# Shaping a nanobody against a MarR family regulator

Our target is a MarR family transcriptional regulator from Flavobacteriales.

Here is its sequence: MLNRDVVVQVMKGGNVFAEHIGNTLHPFGLSLQQFNVLRILRGRNGVAASLESITEDMIHRVSNTSRIVDKLLEKAFVKRAVCLENRRKVNIFITQKGLRLLKKIDKIINQTEETLTASLSKKEMDQLLQLLNKLKTK

And here is our starting nanobody, numbered sequentially: QVQLQESGGGLVQAGGSLRLSCAASGNIFSFLRMGWYRQAPGKEREFVAAISSTGKTSYADSVKGRFTISRDNAKNTVYLQMNSLKPEDTAVYYCASTGYEYWGQGTQVTVSS

Predicted starting complex, target first:
């Protein structure tokens, strides 16, 4: 009973966060998954990313990272290049347009995250992270 | 906020071994996919190895079979065991959280012939 309640409420809480972040992104024409890809590429600090590596870094495992990247290519937020050392490899990079978009979004996303956690003190947020960490370790 | 600090670099002869460590601060380490990257003089920074939060590993082709990434969540530390080192492995090695914008300062590895 209690074990089930914990699992269900964590899942529901994750869905609530994803919904609010998605709503914040909607005026910028981005899905949550597109936003996640852009942040992953920015975090690479100039290092090329393959589709496989982007998928591994996603918050939610998705089966069609290629389609997400294609949408970002259409919007010119990312670009593709063939690896000079291995032409079978495709390198994905964030563009300056993508970086400028993320710069605008960061401030608003920070506000959304603050609102979503506003009922928790810093100590409570630290405790929550510790508990979630315990759930992932043996 | 996560801070990353690499250690264990140095000078080693070709064929030798080194073990790099990356200590992370904060309480979200066990959630992070961690990775090692390197940058040789005059070259772009490149991927070396990564390990997911659940322990799945991936490697660049140039280091497969020679390098092993591992993690110790109790110590908030990720490791890179580098064996059979070659002069081509000479670079500054960076620890990073590959899903977030956290990067270490880097540690120099120099492999002499």
């Amino acid at each position: 009973m209690l074990n089930r309640d914990v699992v269900v409420q964590v899942m529901k809480g994750g869905n609530v966060f994803a919904e609010h972040i998605g709503n914040t992104l909607h005026p910028f024409g981005l899905s949550l998954q597109q936003f996640n890809v852009l942040r992953i590429l920015r975090g690479r600090n100039g290092v090329a990313a393959s589709l496989e590596s982007i998928t591994e870094d996603m918050i939610h495992r998705v089966s069609n990272t290629s389609r997400i990247v294609d949408k970002l290519l259409e919007k010119a937020f990312v670009k593709r290049a063939v690896c000079l050392e291995n032409r079978r490899k495709v390198n994905i990079f964030i563009t300056q347009k993508g970086l400028r978009l993320l710069k605008k979004i960061d401030k608003i996303i920070n506000q959304t995250e603050e609102t979503l956690t506003a009922s928790l003190s810093k100590k409570e947020m630290d405790q929550l992270l510790q508990l979630l960490n315990k759930l992932k370790t043996k | 906020q996560v801070q990353l600090q690499e250690s264990g670099g140095g000078l080693v002869q070709a064929g030798g071994s080194l073990r790099l460590s990356c200590a992370a601060s904060g309480n979200i380490f066990s959630f992070l996919r961690m990775g090692w990257y390197r940058q040789a003089p005059g070259k772009e920074r490149e991927f070396v190895a990564a390990i997911s939060s659940t322990g799945k590993t991936s490697y660049a082709d140039s280091v497969k079979g020679r390098f092993t990434i591992s993690r110790d969540n109790a110590k908030n530390t990720v490791y890179l065991q580098m064996n059979s080192l070659k002069p081509e492995d000479t670079a500054v090695y960076y620890c990073a959280s590959t899903g977030y914008e956290y990067w270490g300062q880097g540690t120099q590895v120099t492999v002499s012939s």

Every structure and effect we discuss comes from computation, and none from experiment.

## CDR1 and CDR3 at the target surface

We begin with two substitutions, S30N in CDR1 and T98H in CDR3, and predicted affinity rises. The starting nanobody cannot be placed reliably on the target, but this variant can. Its N30 rests against target N133 and K136, and hydrogen-bonds with N133 in a way that involves the backbones of both residues. Its H98 lies against target D57. We can't divide the credit, so we keep both, and this becomes the reference, the best design so far, on which we build and judge each new variant.

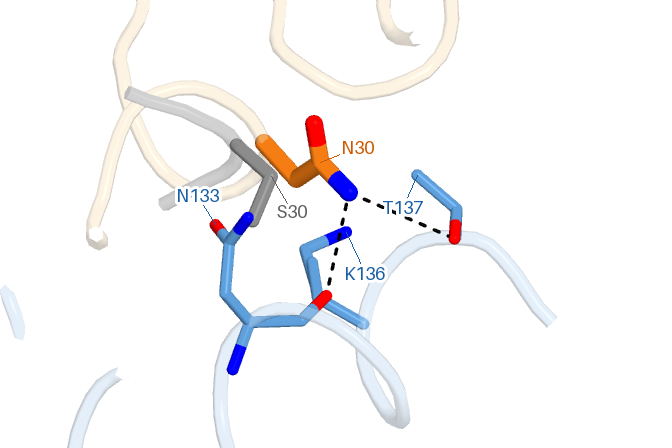
S30N beside target N133, K136 and T137, with the old side chain in gray, the new one in orange and target residues in blue. The close-ups each come from a single predicted structure, whose polar contacts are dashed; the text counts only contacts that most of the models share.

What about H98Y? The predicted effect is negative. Histidine sits against target D57, whereas with tyrosine the nanobody's position becomes uncertain. Perhaps the larger ring is harder to accommodate there, but we have no trustworthy new contacts to check.

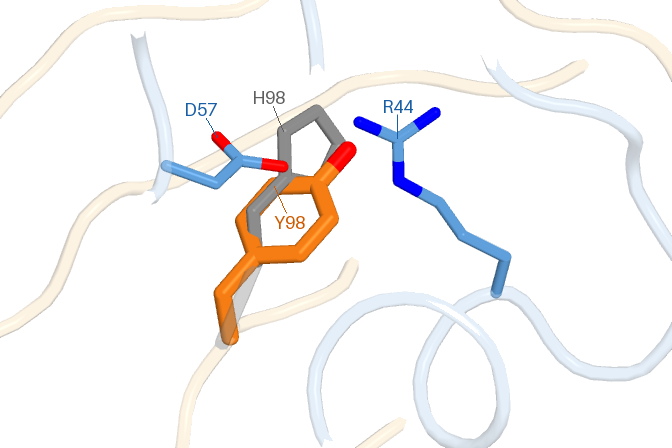
H98Y with target R44 and D57.

Next we pair H98F with E101Q, also in CDR3. Predicted affinity falls, and no dependable arrangement emerges. In the reference, the nanobody's E101 forms a salt bridge with target R42 and touches target G43. Glutamine has a similar shape but no charge, so it cannot make that bridge. Phenylalanine, meanwhile, lacks histidine's polar nitrogens. Either change could be responsible.

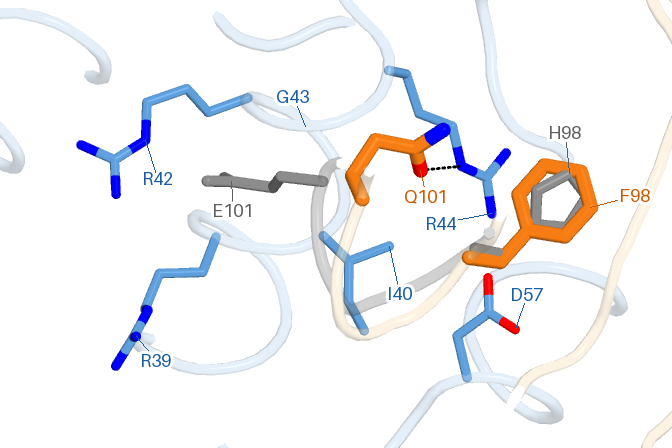
E101Q and H98F among target R39, I40, R42, G43, R44 and D57.

Combining H98F with F31D in CDR1 is predicted to be strongly deleterious. The reference's F31 nestles against target L132, N133 and K136, but the variant has no clear placement. Aspartate puts a charge where a ring covered a leucine, and taking a charge out of water is costly. That is a plausible cause, though H98F may contribute.

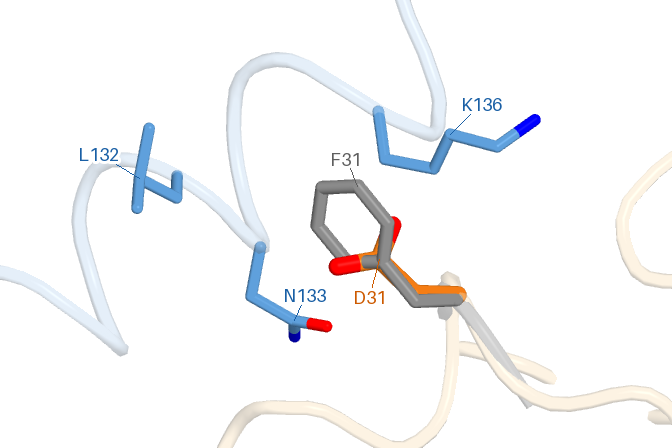
F31D near target L132, N133 and K136, with the variant overlaid on the reference's pose.

Now take N27E in CDR1 together with H98K. Predicted affinity falls sharply. The nanobody's N27 had hydrogen-bonded to the backbone of target D126 and touched target L129 and Q130; now the complex is poorly defined. Glutamate cannot donate a hydrogen bond as asparagine can, and it brings negative charge toward an aspartate. You might expect lysine at 98 to pair with target D57, but any such attraction fails to rescue this variant.

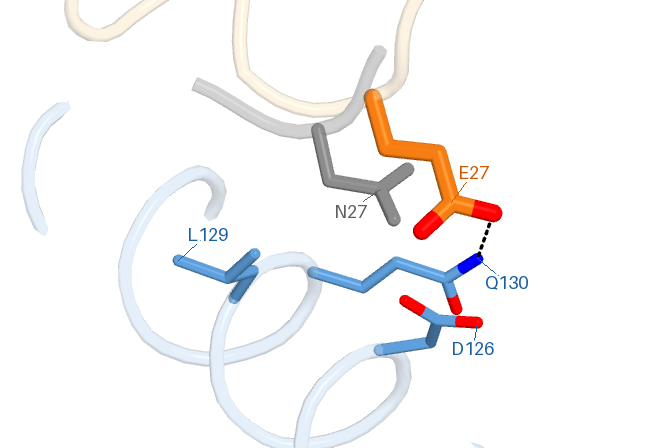
N27E alongside target D126, L129 and Q130.

For F29Y with E101L, the predicted effect is strongly negative, and we again have no reliable geometry. The reference's F29 only grazes target N133, while its E101 has that salt bridge to target R42. Leucine offers arginine no charged partner, which makes it a natural suspect, although the tyrosine could also disturb CDR1.

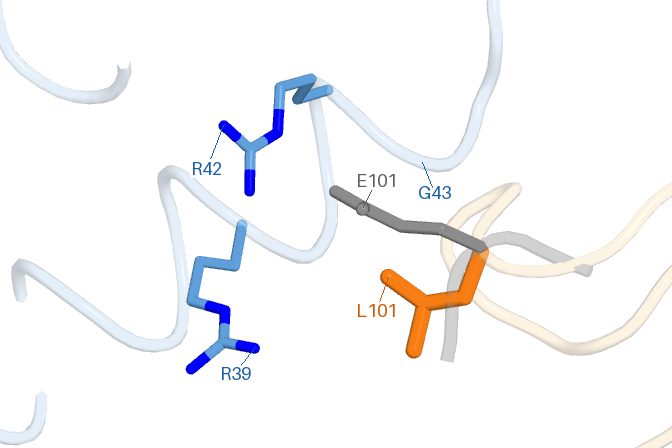
E101L near target R39, R42 and G43, with the variant superimposed on the reference's pose.

Let's stay within CDR1 and make F29L and F31M. The pair is predicted to be neutral. Leucine at 29 makes no lasting contact, while methionine at 31 still meets target N133 and K136 and touches L129 in place of L132. A flexible hydrophobic side chain seems able to stand in for the ring. Notice that the nanobody's N30 loses its hydrogen bonds to target N133, and its N27 leaves target L129, with little net effect. We keep the reference.

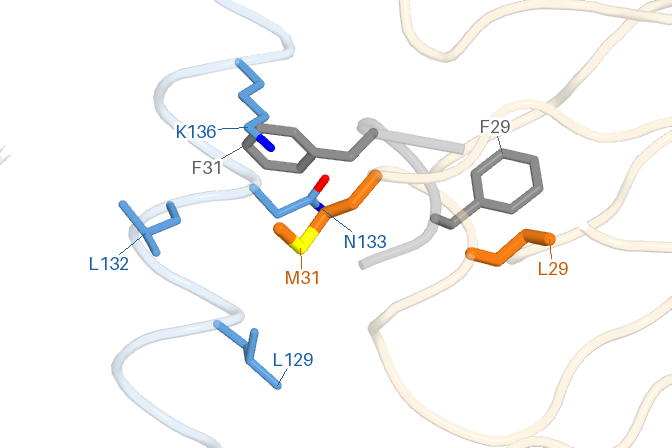
F31M and F29L with target L129, L132, N133 and K136.

F31Y alone adds just a hydroxyl group, and predicted affinity falls steeply. Where phenylalanine fitted against target L132, N133 and K136, tyrosine yields no convincing complex. This time we can assign the effect to one position. A reasonable inference is that the site prefers a nonpolar side chain, which also fits the aspartate and methionine variants.

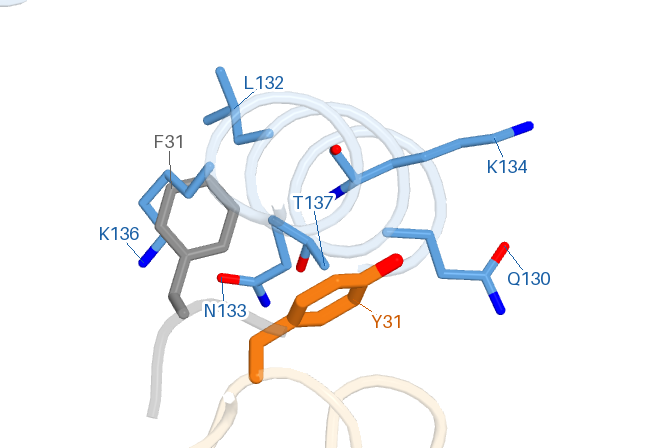
F31Y amid target Q130, L132, N133, K134, K136 and T137.

## Around the target's acidic patch

We turn to R33L in CDR1 with G99N in CDR3, a combination predicted to be highly deleterious. In the reference, R33 forms salt bridges with target E56 and D57, despite lying near the positive charge of target R44. The nanobody's G99 just brushes target I40 and D57. The variant cannot be positioned with confidence. Losing the bridges may outweigh any relief from repulsion, but we can't separate that from the asparagine's effect.

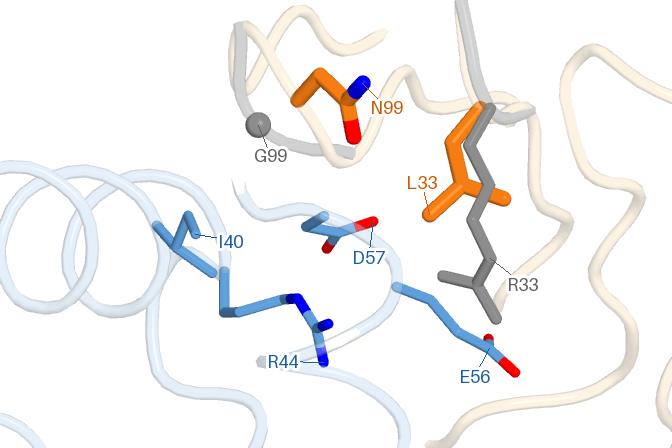
R33L and G99N near target I40, R44, E56 and D57, with the variant laid over the reference's pose.

Over in CDR2, K56R leaves predicted affinity essentially unchanged. Lysine forms a salt bridge with target E56, and so does arginine. Either positive side chain appears to serve, and the reference retains its lysine.

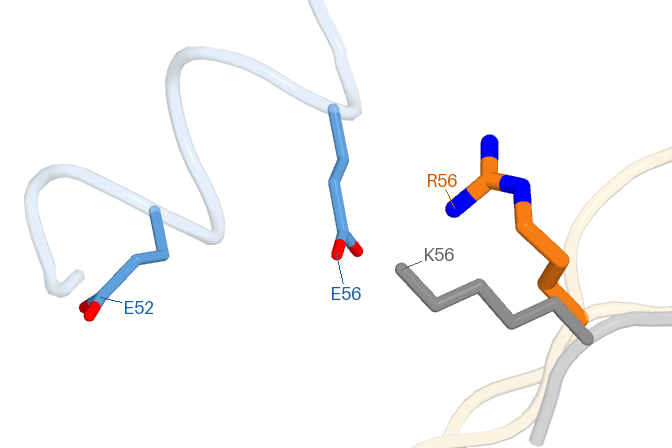
K56R in the nanobody, with target E52 and E56.

When F31D and G99N come together, the predicted effect is large and negative. With no settled placement, we can only reason from the old contacts: the ring against target L132, N133 and K136 is gone, and a polar side chain replaces glycine near target I40 and D57. Both substitutions have appeared in other unfavorable pairs, but we have seen neither alone.

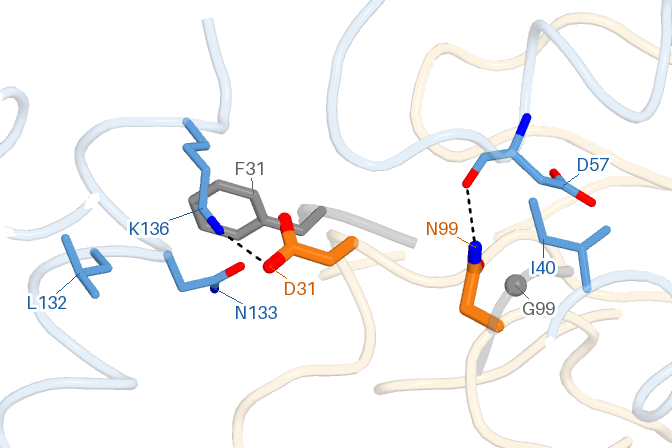
F31D and G99N with target I40, D57, L132, N133 and K136.

## The target's C-terminal helix and the surface under CDR3

Back in CDR1, we try N27S with I28F, and predicted affinity falls. Serine still hydrogen-bonds to target D126, though no longer to its backbone, and it keeps target L129 while losing Q130. Phenylalanine at 28 leans on target L129, as isoleucine did. Farther away, the nanobody's S53 loses a hydrogen bond to target K136. These small losses may add up.

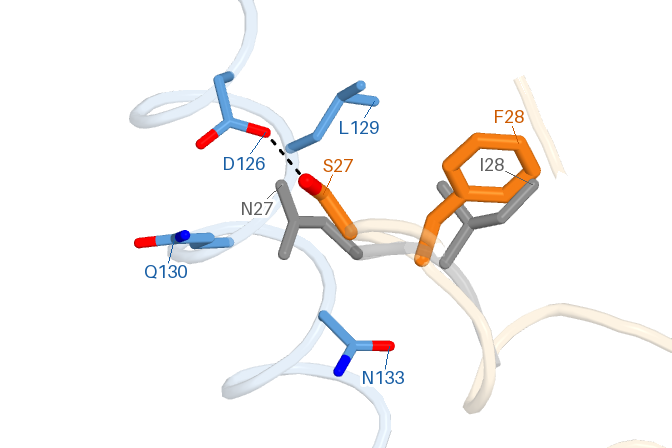
N27S and I28F beside target D126, L129, Q130 and N133.

Now consider F29L with G99L. This variant is predicted to be beneficial. Glycine at 99 hardly reached the target, but leucine settles against target I59, a good match of hydrophobic side chains. Position 29 goes from a glancing contact to a hydrogen bond between its backbone and target N133.

The rest of CDR1 adjusts. Its N30 now hydrogen-bonds to the backbone of target L132 and L135 instead of that of N133, and loses contact with target K136. Its N27 gains contact with target N133, which its F31 gives up. Since F29L appeared in a neutral pair, it's tempting to credit G99L, but no variant isolates it. Both substitutions enter the new reference.

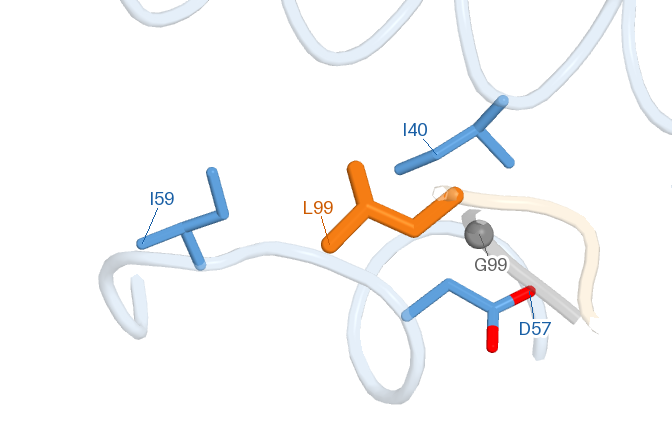
G99L with target I40, D57 and I59.

From that reference we make L29V and N30D, and predicted affinity falls a long way. Valine at 29 loses the backbone hydrogen bond to target N133. Aspartate at 30 still touches and hydrogen-bonds to that residue, but the bonds to the backbone of target L132 and L135 disappear. The nanobody's N27 also comes away from target L129, Q130 and N133. Asparagine's amide can donate hydrogen bonds to backbone carbonyls, and a charged aspartate cannot. That may explain the result, though the branched valine might also reshape the loop. We keep neither.

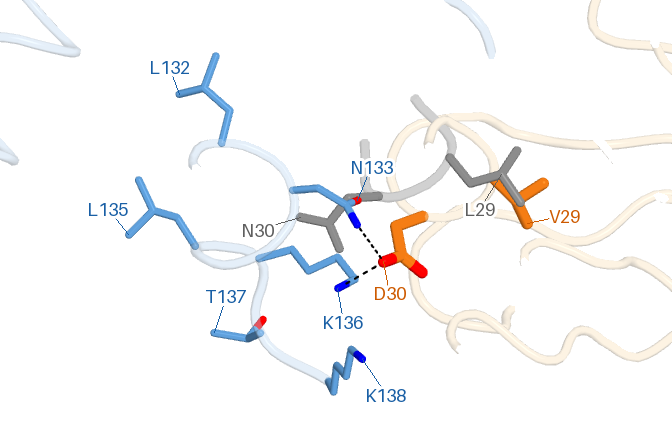
N30D and L29V near target L132, N133, L135, K136, T137 and K138.

With H98S, the predicted effect is positive. In the current reference, histidine lies against target G43 and R44 and hydrogen-bonds to the backbone of G43. Serine keeps both neighbors, also touches target I40, and hydrogen-bonds to R44 instead, while the nanobody's framework Y37 loses its own bond to that arginine. A small polar side chain may fit this spot more easily, consistent with the poorer predictions for variants carrying tyrosine, phenylalanine or lysine. The starting threonine is also small and polar, but we never see it in this background. Serine is carried forward.

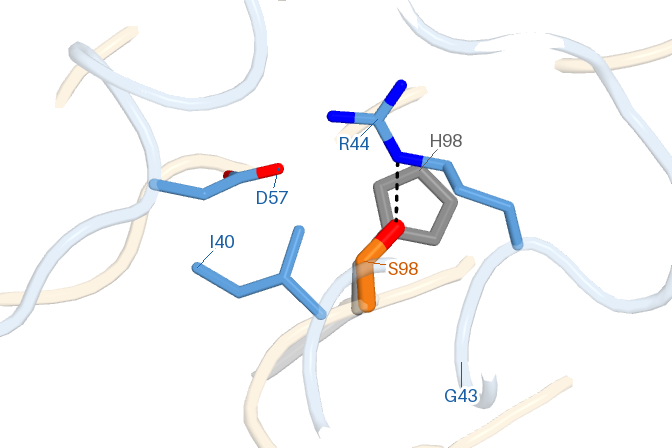
H98S among target I40, G43, R44 and D57.

## The whole interface

That variant is our best overall. It differs from the start by F29L, S30N, T98S and G99L, its predicted affinity is far higher, and its interface is modelled with confidence.

Here is its sequence: QVQLQESGGGLVQAGGSLRLSCAASGNILNFLRMGWYRQAPGKEREFVAAISSTGKTSYADSVKGRFTISRDNAKNTVYLQMNSLKPEDTAVYYCASSLYEYWGQGTQVTVSS

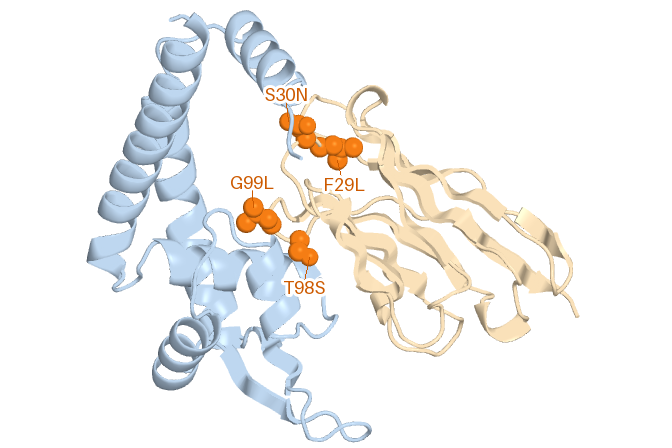
The whole final complex, with the target in pale blue, the nanobody in pale orange and the side chains that differ from the start as orange spheres.

So what does this target want? At its C-terminal end, the predictions favor a nanobody with asparagine at 30, bonding to the backbone of target L132 and L135, and asparagine at 27, lying along target L129, Q130 and N133. They favor a nonpolar residue at 31, where phenylalanine ends up against target L132, L135 and T137.

In CDR3, they favor a small polar serine at 98 beside target R44, and a hydrophobic leucine at 99 against target I40 and I59, introduced together with leucine at 29. Complementary charges surround these contacts: the nanobody's R33 pairs with target D57, its K56 with target E52 and E56, and its E101 with target R42. Arginine does about as well at 56. The framework adds untested contacts, including its Y37 and R45 against target V47, and its W103 beside target G43, R44 and N45.

The predictions argue most directly against tyrosine at nanobody positions 31 and 98. With less certainty, because those substitutions came in pairs, they also disfavor acidic residues at 27, 30 and 31, asparagine at 99, and removing the charge at 33 or 101.